Designing a minibinder against YceD

One glutamate stands out on the large ribosomal RNA subunit accumulation protein YceD from Chromatiales: set in a strand, it pairs with a row of arginines on the first helix of our 63-residue starting binder.

Target sequence: MSIDDSQTDAKQLSVPLDVRAACRSGDERVGEVPIAALPRCRDLAPEAGRLAYRLRFFEGQGVHPLAAELSIEASLALECARCRETVVQPVASTSRLSFVFSEEQAEHVETDAEPVILGREGRVKVLDLIQDELLMAVPLMPVHDTPCGPISSDRPYESGQLAEPAEDEGDNPFAALAALKKGSGGKD

Starting binder: SSLFYRFFHRMYREAREHGFDQSILRAAFAAFKAAIAKGDDDDDEELFEIMQLFRMLLERFEQ

This is the structural model for those sequences.
Amino acid sequence: MSIDDSQTDAKQLSVPLDVRAACRSGDERVGEVPIAALPRCRDLAPEAGRLAYRLRFFEGQGVHPLAAELSIEASLALECARCRETVVQPVASTSRLSFVFSEEQAEHVETDAEPVILGREGRVKVLDLIQDELLMAVPLMPVHDTPCGPISSDRPYESGQLAEPAEDEGDNPFAALAALKKGSGGKD
Amino acid sequence: SSLFYRFFHRMYREAREHGFDQSILRAAFAAFKAAIAKGDDDDDEELFEIMQLFRMLLERFEQ
Repeated sequence: MSIDDSQTDAKQLSVPLDVRAACRSGDERVGEVPIAALPRCRDLAPEAGRLAYRLRFFEGQGVHPLAAELSIEASLALECARCRETVVQPVASTSRLSFVFSEEQAEHVETDAEPVILGREGRVKVLDLIQDELLMAVPLMPVHDTPCGPISSDRPYESGQLAEPAEDEGDNPFAALAALKKGSGGKD
Repeated sequence: SSLFYRFFHRMYREAREHGFDQSILRAAFAAFKAAIAKGDDDDDEELFEIMQLFRMLLERFEQ
């Protein structure tokens, strides 16, 4: 693996791609990129860690004709929820994407696809698609495959990555999301 | 902002497959959208924290 591979792959993935043209031609992109070259995912990179991807554009059915299928495979360096030391966690994800031009259109995308909102020029950076896919693939509670920590058991008891709400709200069990953000985010 | 709508569609699909109540999902979406509007939408770290909180709450309220 060379330094030229890491720099060249990230720069190529950052070139805006015309989505309409890619869908018409059935464009397919297959490759690998160093995770450290993904600015939004750099902290997840194990040593020399790479992400393998496959991205295929195609013409979709119905009112949203711009589609793609994106698959990734990678290993991530995460903090073990049990012992707080690094665990390298394999992840894999496949998603069907529907490219749309507004938030209103995004809200009407079919449930078997996920929206990606394009600007007026109808272009997308493959790097952005890959980074989003990887971020969504991060597991909730990574732990080592074997017992770990100073005093361990077969069952982890430590709570996960986020503080739990103190109590449920009445009609809206997720109202704690808004309250937690206000408390943690300060006075914005 | 595309990450927010991708996350919502994925969580909605997964929650439907696990039998979550549609009214709870609608309320969760409204709360999530409100939380994003209060912060800067483009902060990946903040959005990621909210995503993880939503996943924890879904696990807590599994039927």

All structures and binding outcomes here are computed, and none has been measured. Each mutant is made from, and compared with, the best design so far, called the template.

1. Problem: Verdict on H9→Y with F48→N?

Solution: Strongly detrimental to predicted binding. In the template, H9 hydrogen-bonds to the backbone of target A106 and V109, while F48 rests on target V138. The mutant cannot be placed reliably. Tyrosine may be too long for the first site, or asparagine too polar for the second.

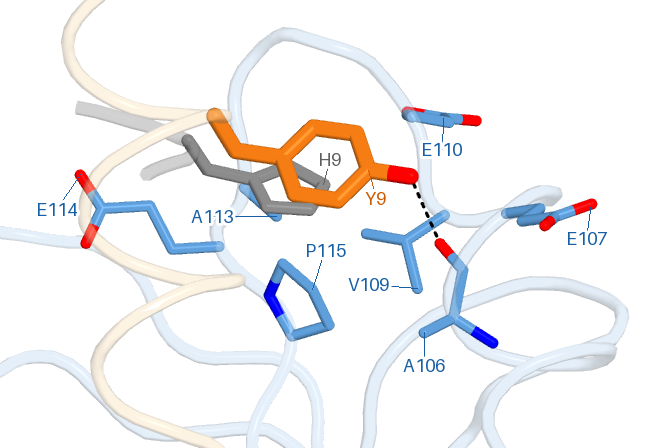
H9→Y near target A106, V109 and P115, with the old side chain gray, the new one orange and target residues blue. Throughout, dashed lines are the polar contacts of just the one model drawn; the text counts only contacts that most of the models share.

2. Problem: What verdict would you give S2→Y with F7→L?

Solution: Unfavourable; predicted binding goes down. S2 lies against target V116 and hydrogen-bonds to the I117 backbone, while F7 only grazes target M136. No dependable complex emerges, so crowding by the tyrosine is only a guess.

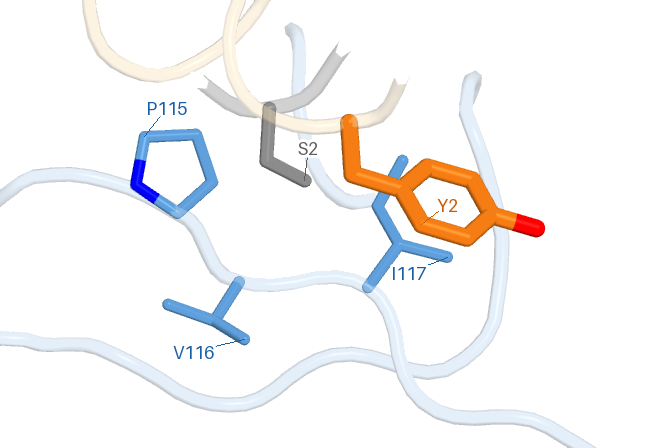
S2→Y beside target P115, V116 and I117.

3. Problem: Does L3→E with Y5→M bring about stronger binding than the template's?

Solution: No, predicted binding weakens sharply. L3 sits against target D132 and M136, and Y5 against target E103, A106 and I117. The mutant's placement is uncertain, but a glutamate beside D132 would plausibly be repelled.

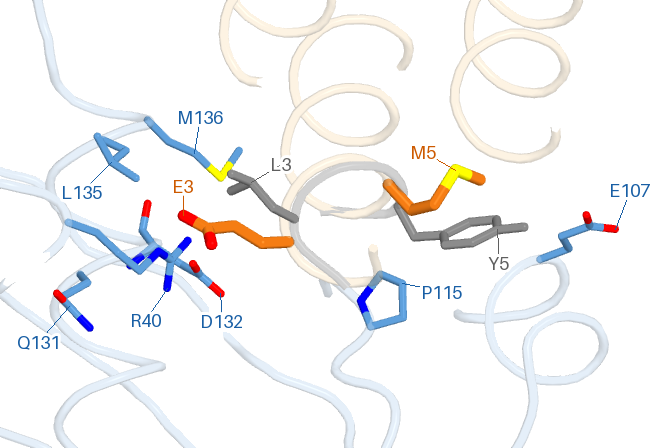
L3→E and Y5→M near target E107, D132 and M136.

4. Problem: Verdict on H18→L?

Solution: Neutral, by prediction. Neither side chain at this helix 1 position keeps contact with the target. Binder L3 newly touches target L135, without evident benefit, and the template stays.

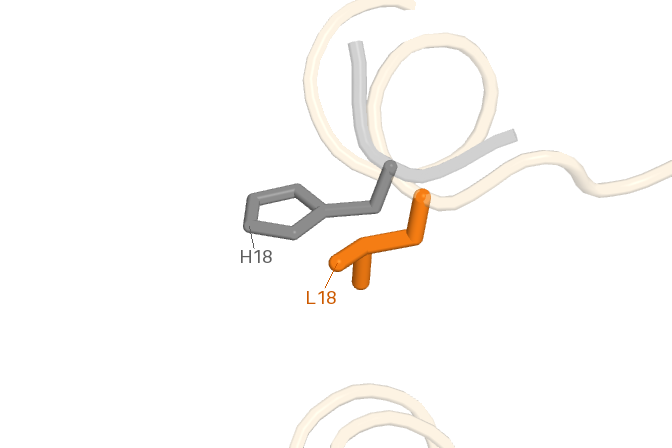
H18→L, with no target residue near enough to draw.

5. Problem: What verdict would you give R6→N, F7→E, A31→E and R55→K together?

Solution: Very unfavourable; computed binding falls steeply. R6 forms salt bridges with target E114 and E133 and hydrogen-bonds to S95, and asparagine lacks its charge and reach. That is a likely cause, though R55 also bonds to the target V138 backbone and the mutant has no trustworthy pose.

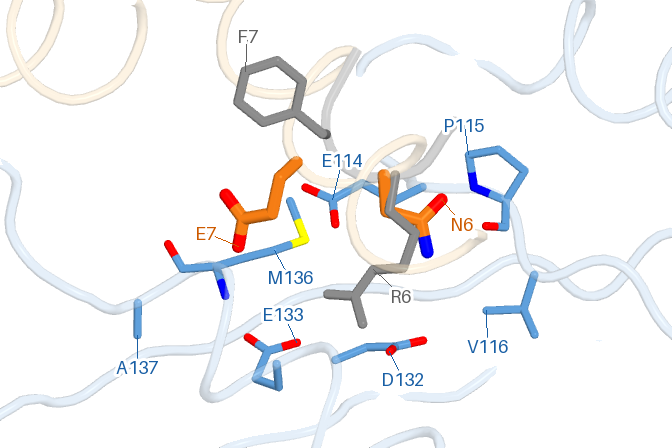
R6→N and F7→E near target E114, E133 and M136.

6. Problem: Does D41→L strengthen binding?

Solution: Yes, stronger binding is predicted, and this mutant becomes the template. Neither residue at this loop position holds a target contact. The binder shifts and its F48 gains target L135, so the benefit seems indirect.

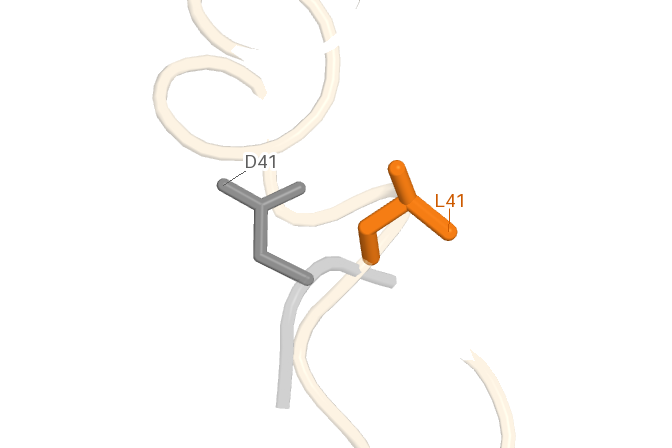
D41→L, with no target residue near enough to draw.

7. Problem: Verdict on R10→A, F48→A, I50→L and F61→E?

Solution: Highly detrimental in the model. R10 pairs with target E114 and hydrogen-bonds to S95, F48 covers target L135 and V138, and F61 touches target K181. Alanines offer no charge and little nonpolar surface, but without a reliable pose the blame cannot be divided.

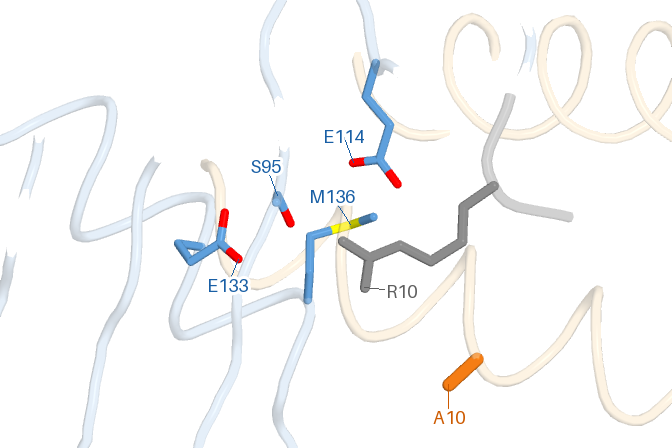
R10→A near target S95, E114, E133 and M136.

8. Problem: What verdict would you give D44→A with E59→I?

Solution: Unfavourable; modelled binding drops. Both lie on helix 3. Alanine gives up the salt bridge to target R40, and isoleucine loses touch with target L140. The binder also moves, drawing its Y5 off target A106 and E107.

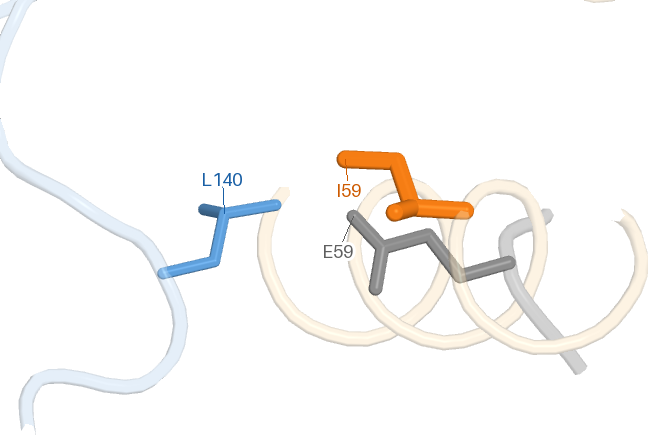
E59→I near target L140.

9. Problem: Do H18→L, E45→R, F48→I and E59→I together strengthen binding?

Solution: Yes, predicted binding improves, and all four enter the template. Where E45 had no steady contact, R45 forms a salt bridge with target D43 and lies along L44 and L135. I48 keeps target L135 but loses V138, and binder positions 55 and 59 leave target L140 as the pose shifts. The charge reversal is the likeliest contributor, though it is not tested alone.

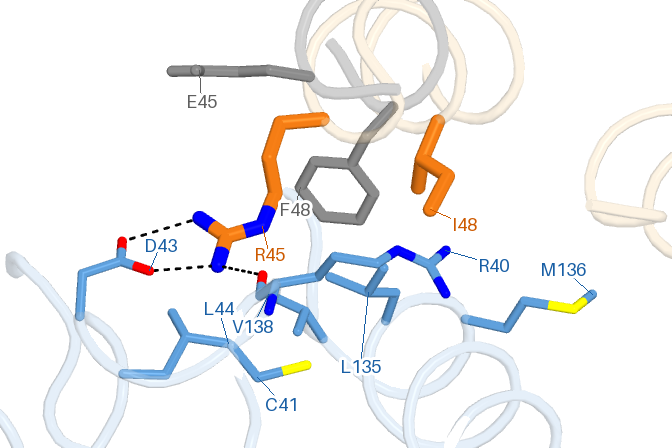
E45→R and F48→I near target D43, L44, L135 and V138.

10. Problem: Verdict on L3→D, R6→I, I48→T and M56→E?

Solution: Severely detrimental, as computed. R6 loses the charge that suits target E114 and E133, while polar groups replace L3, I48 and M56, which cover target M136, L135 and L140 respectively. Any of these could explain why no convincing complex forms.

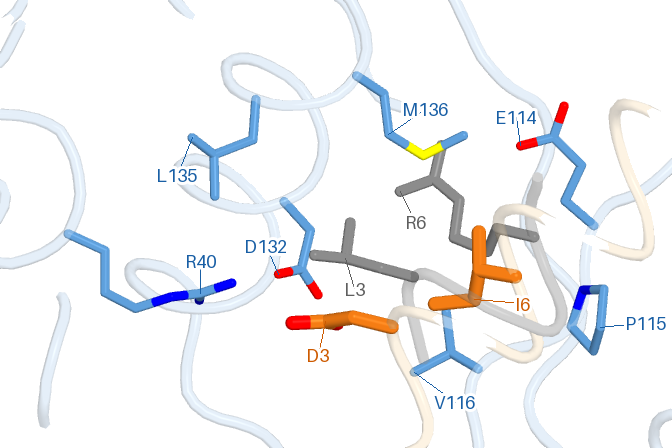
R6→I and L3→D near target E114, D132 and M136.

11. Problem: What verdict would you give Y5→H with E49→R?

Solution: Favourable; predicted binding goes up, and both join the template. H5 still sits against target E103 and I117, but loses tyrosine's hydrogen bond to E103 and its contacts with A106 and E107. R49, like E49, only brushes target L140. Binder S2 trades its bond to target I117 for a backbone bond to D132, and binder L3 gains target L135. The contacts give no clear explanation, though added positive charge may suit this acidic target.

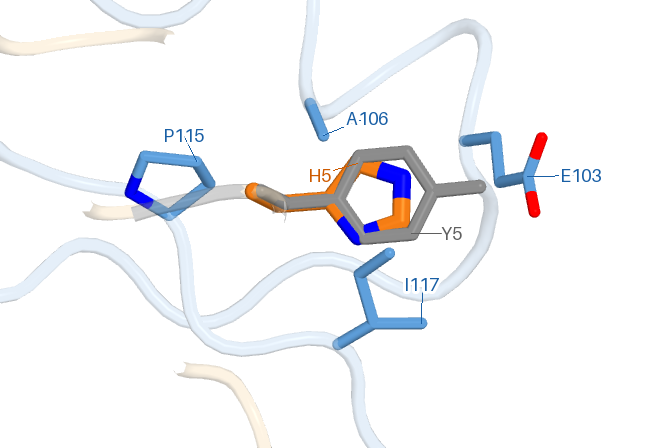
Y5→H near target E103, A106 and I117.

12. Problem: Do S2→A, R6→I, R16→Y and R45→Y strengthen binding?

Solution: No, binding is predicted to weaken greatly. The mutant has no secure placement. Removing R6 and R45 takes away the partners of target E133 and D43 and a partner of E114, probably a greater loss than R16's faint touch on target T111.

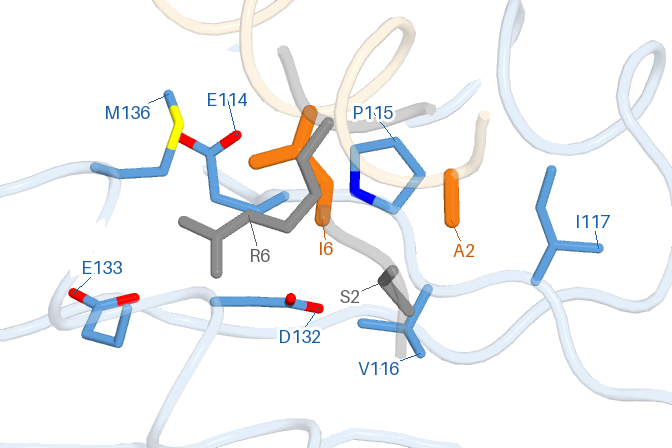
R6→I and S2→A near target E114, V116 and E133.

13. Problem: Verdict on H9→Q with A28→L?

Solution: Strongly detrimental, by prediction. Q9 keeps histidine's hydrogen bonds to the target V109 and A113 backbone and adds one to E110, but no longer nestles against V109 and T111. Position 28 makes no steady contact either way, and the binder shifts. The ring's fit may matter more than extra bonds, or L28 may disturb the binder's helices.

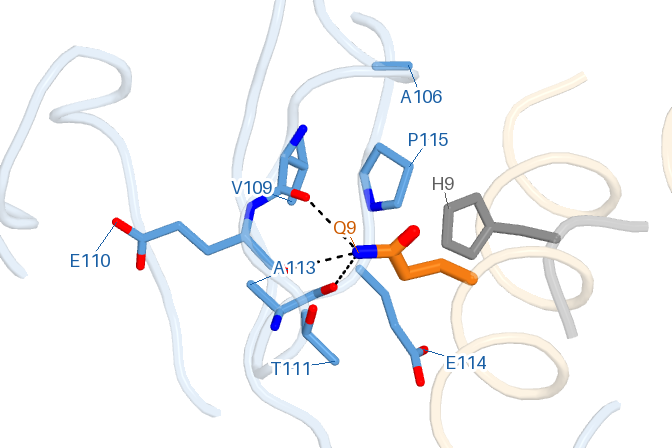
H9→Q near target V109, E110, T111 and A113.

14. Problem: What verdict would you give R16→Y, D21→Q, D44→Q and I48→W?

Solution: Very unfavourable; modelled binding falls a long way. Q44 cannot keep the salt bridge to target R40. W48 adds contact with target L135, including a backbone hydrogen bond, but the pose changes and binder Q52 loses its bond to target V138. New contacts with target P173 and F174 apparently do not compensate.

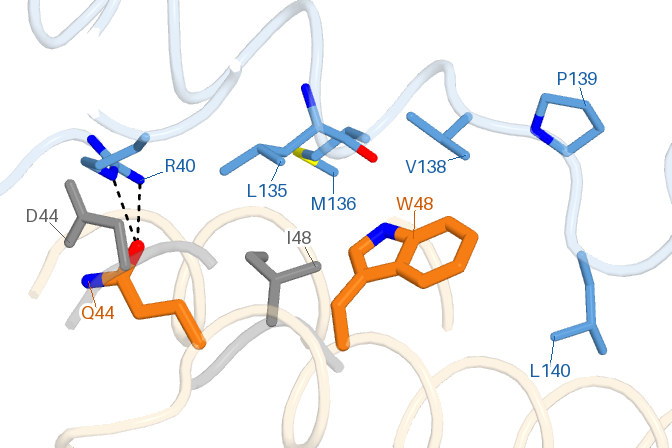
I48→W and D44→Q near target R40, L135 and M136.

15. Problem: Does S2→N strengthen binding?

Solution: No; predicted binding roughly matches the template's, which stays. N2 remains against target V116 and, as the binder shifts, bonds to the target I117 backbone in place of D132. Either arrangement seems to serve.

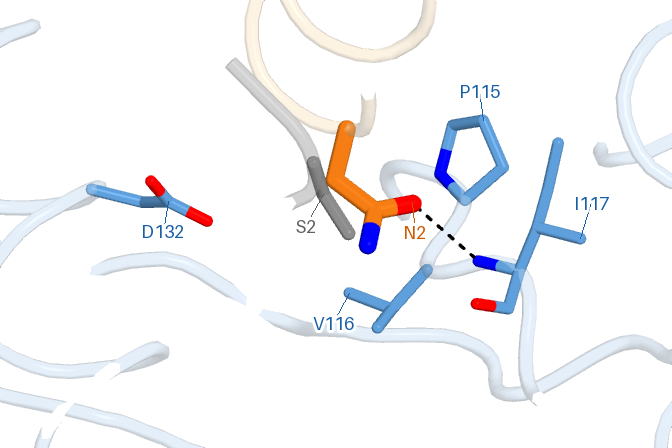
S2→N near target V116, I117 and D132.

16. Problem: Verdict on R13→S, D21→E, Q52→F and R60→Q?

Solution: Highly detrimental to computed binding. S13 still touches target T111 but loses the hydrogen bond to its backbone and the salt bridge to E114. F52 stays on target L140 but cannot bond to the V138 backbone. These losses probably matter most, since positions 21 and 60 have no steady contacts.

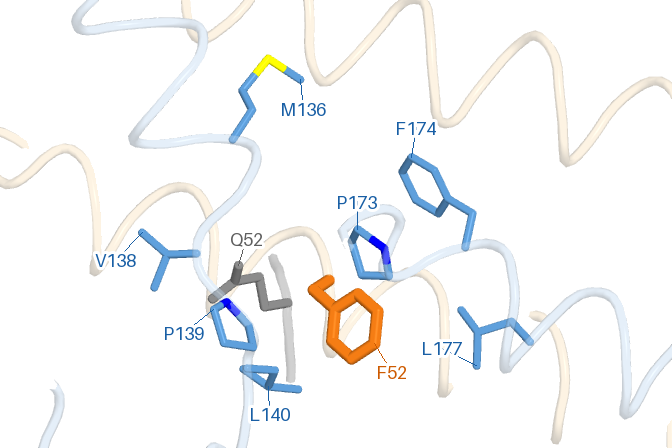
Q52→F near target V138, P139 and L140.

17. Problem: What verdict would you give R6→M, R26→G, Q52→K and M56→H?

Solution: Very unfavourable; predicted binding drops steeply. Of all R6's contacts, M6 retains only a touch on target E114, with no salt bridge. K52 still bonds to the target V138 backbone and H56 still meets target L140. The missing arginine at 6 is the leading suspect, although G26 could also loosen helix 2.

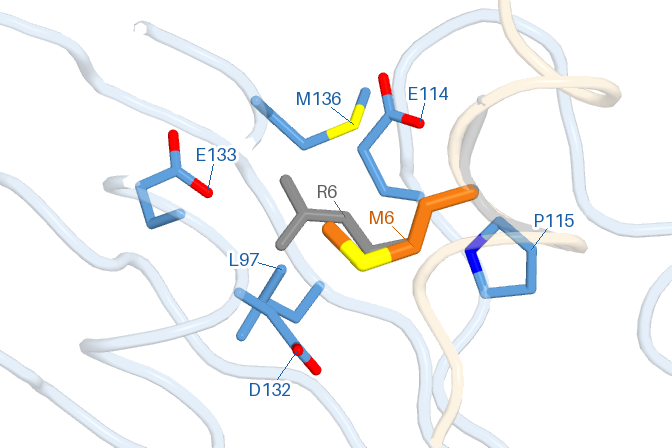
R6→M near target L97, E114, E133 and M136.

18. Problem: Does D44→A strengthen binding?

Solution: No, predicted binding is far weaker. Alanine barely reaches target R40, the salt bridge disappears, and helix 1 rearranges its contacts as the binder moves. This lone replacement suggests that the charge pair helps hold the pose, and that its loss also hurts mutants 8 and 14.

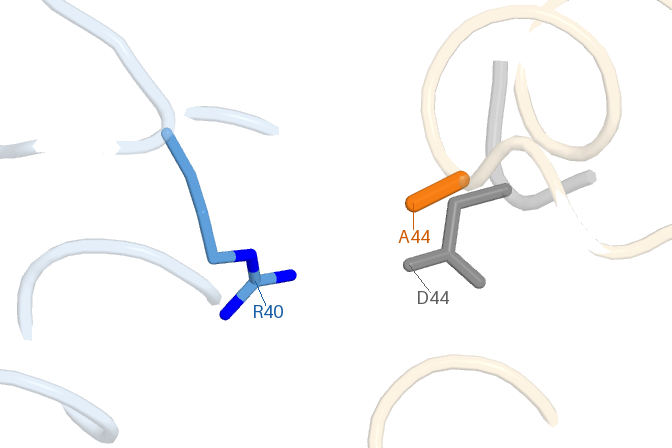
D44→A near target R40.

The best design is mutant 11, which carries Y5→H, H18→L, D41→L, E45→R, F48→I, E49→R and E59→I. Its interface is confidently modelled, and its predicted binding is far better than the starting binder's.

Final binder: SSLFHRFFHRMYREARELGFDQSILRAAFAAFKAAIAKGDLDDDRELIRIMQLFRMLLIRFEQ

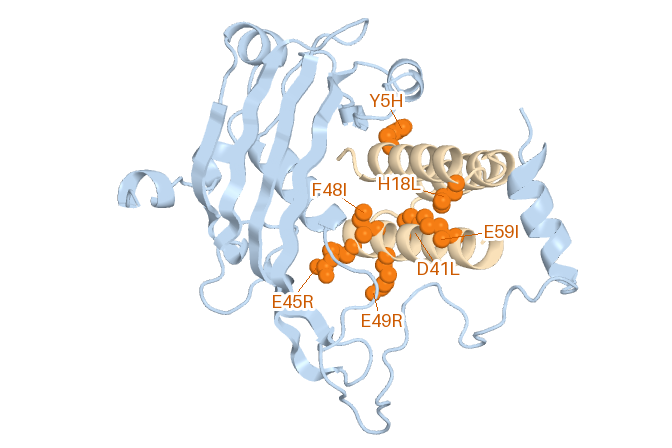
The final complex, with the target pale blue, the binder pale orange and the side chains that differ from the start as orange spheres.

The predictions favor a binder that matches this target's charges. On helix 1, arginines at 6, 10 and 13 surround target E114, with R6 also reaching E133. On helix 3, aspartate at 44 faces target R40 and arginine at 45 faces target D43. Only D44 is tested alone, so the other assignments are inferences.

The favored design also has nonpolar side chains at 3, 48 and 56 over target L135, M136 and L140, histidine at 9 against the loop around target V109, and a hydrogen-bond donor at 52 for the target V138 backbone. Position 2 accepts serine or asparagine. The predictions argue against neutralizing the paired charges, putting acids at 3, or adding bulk simply to gain contacts.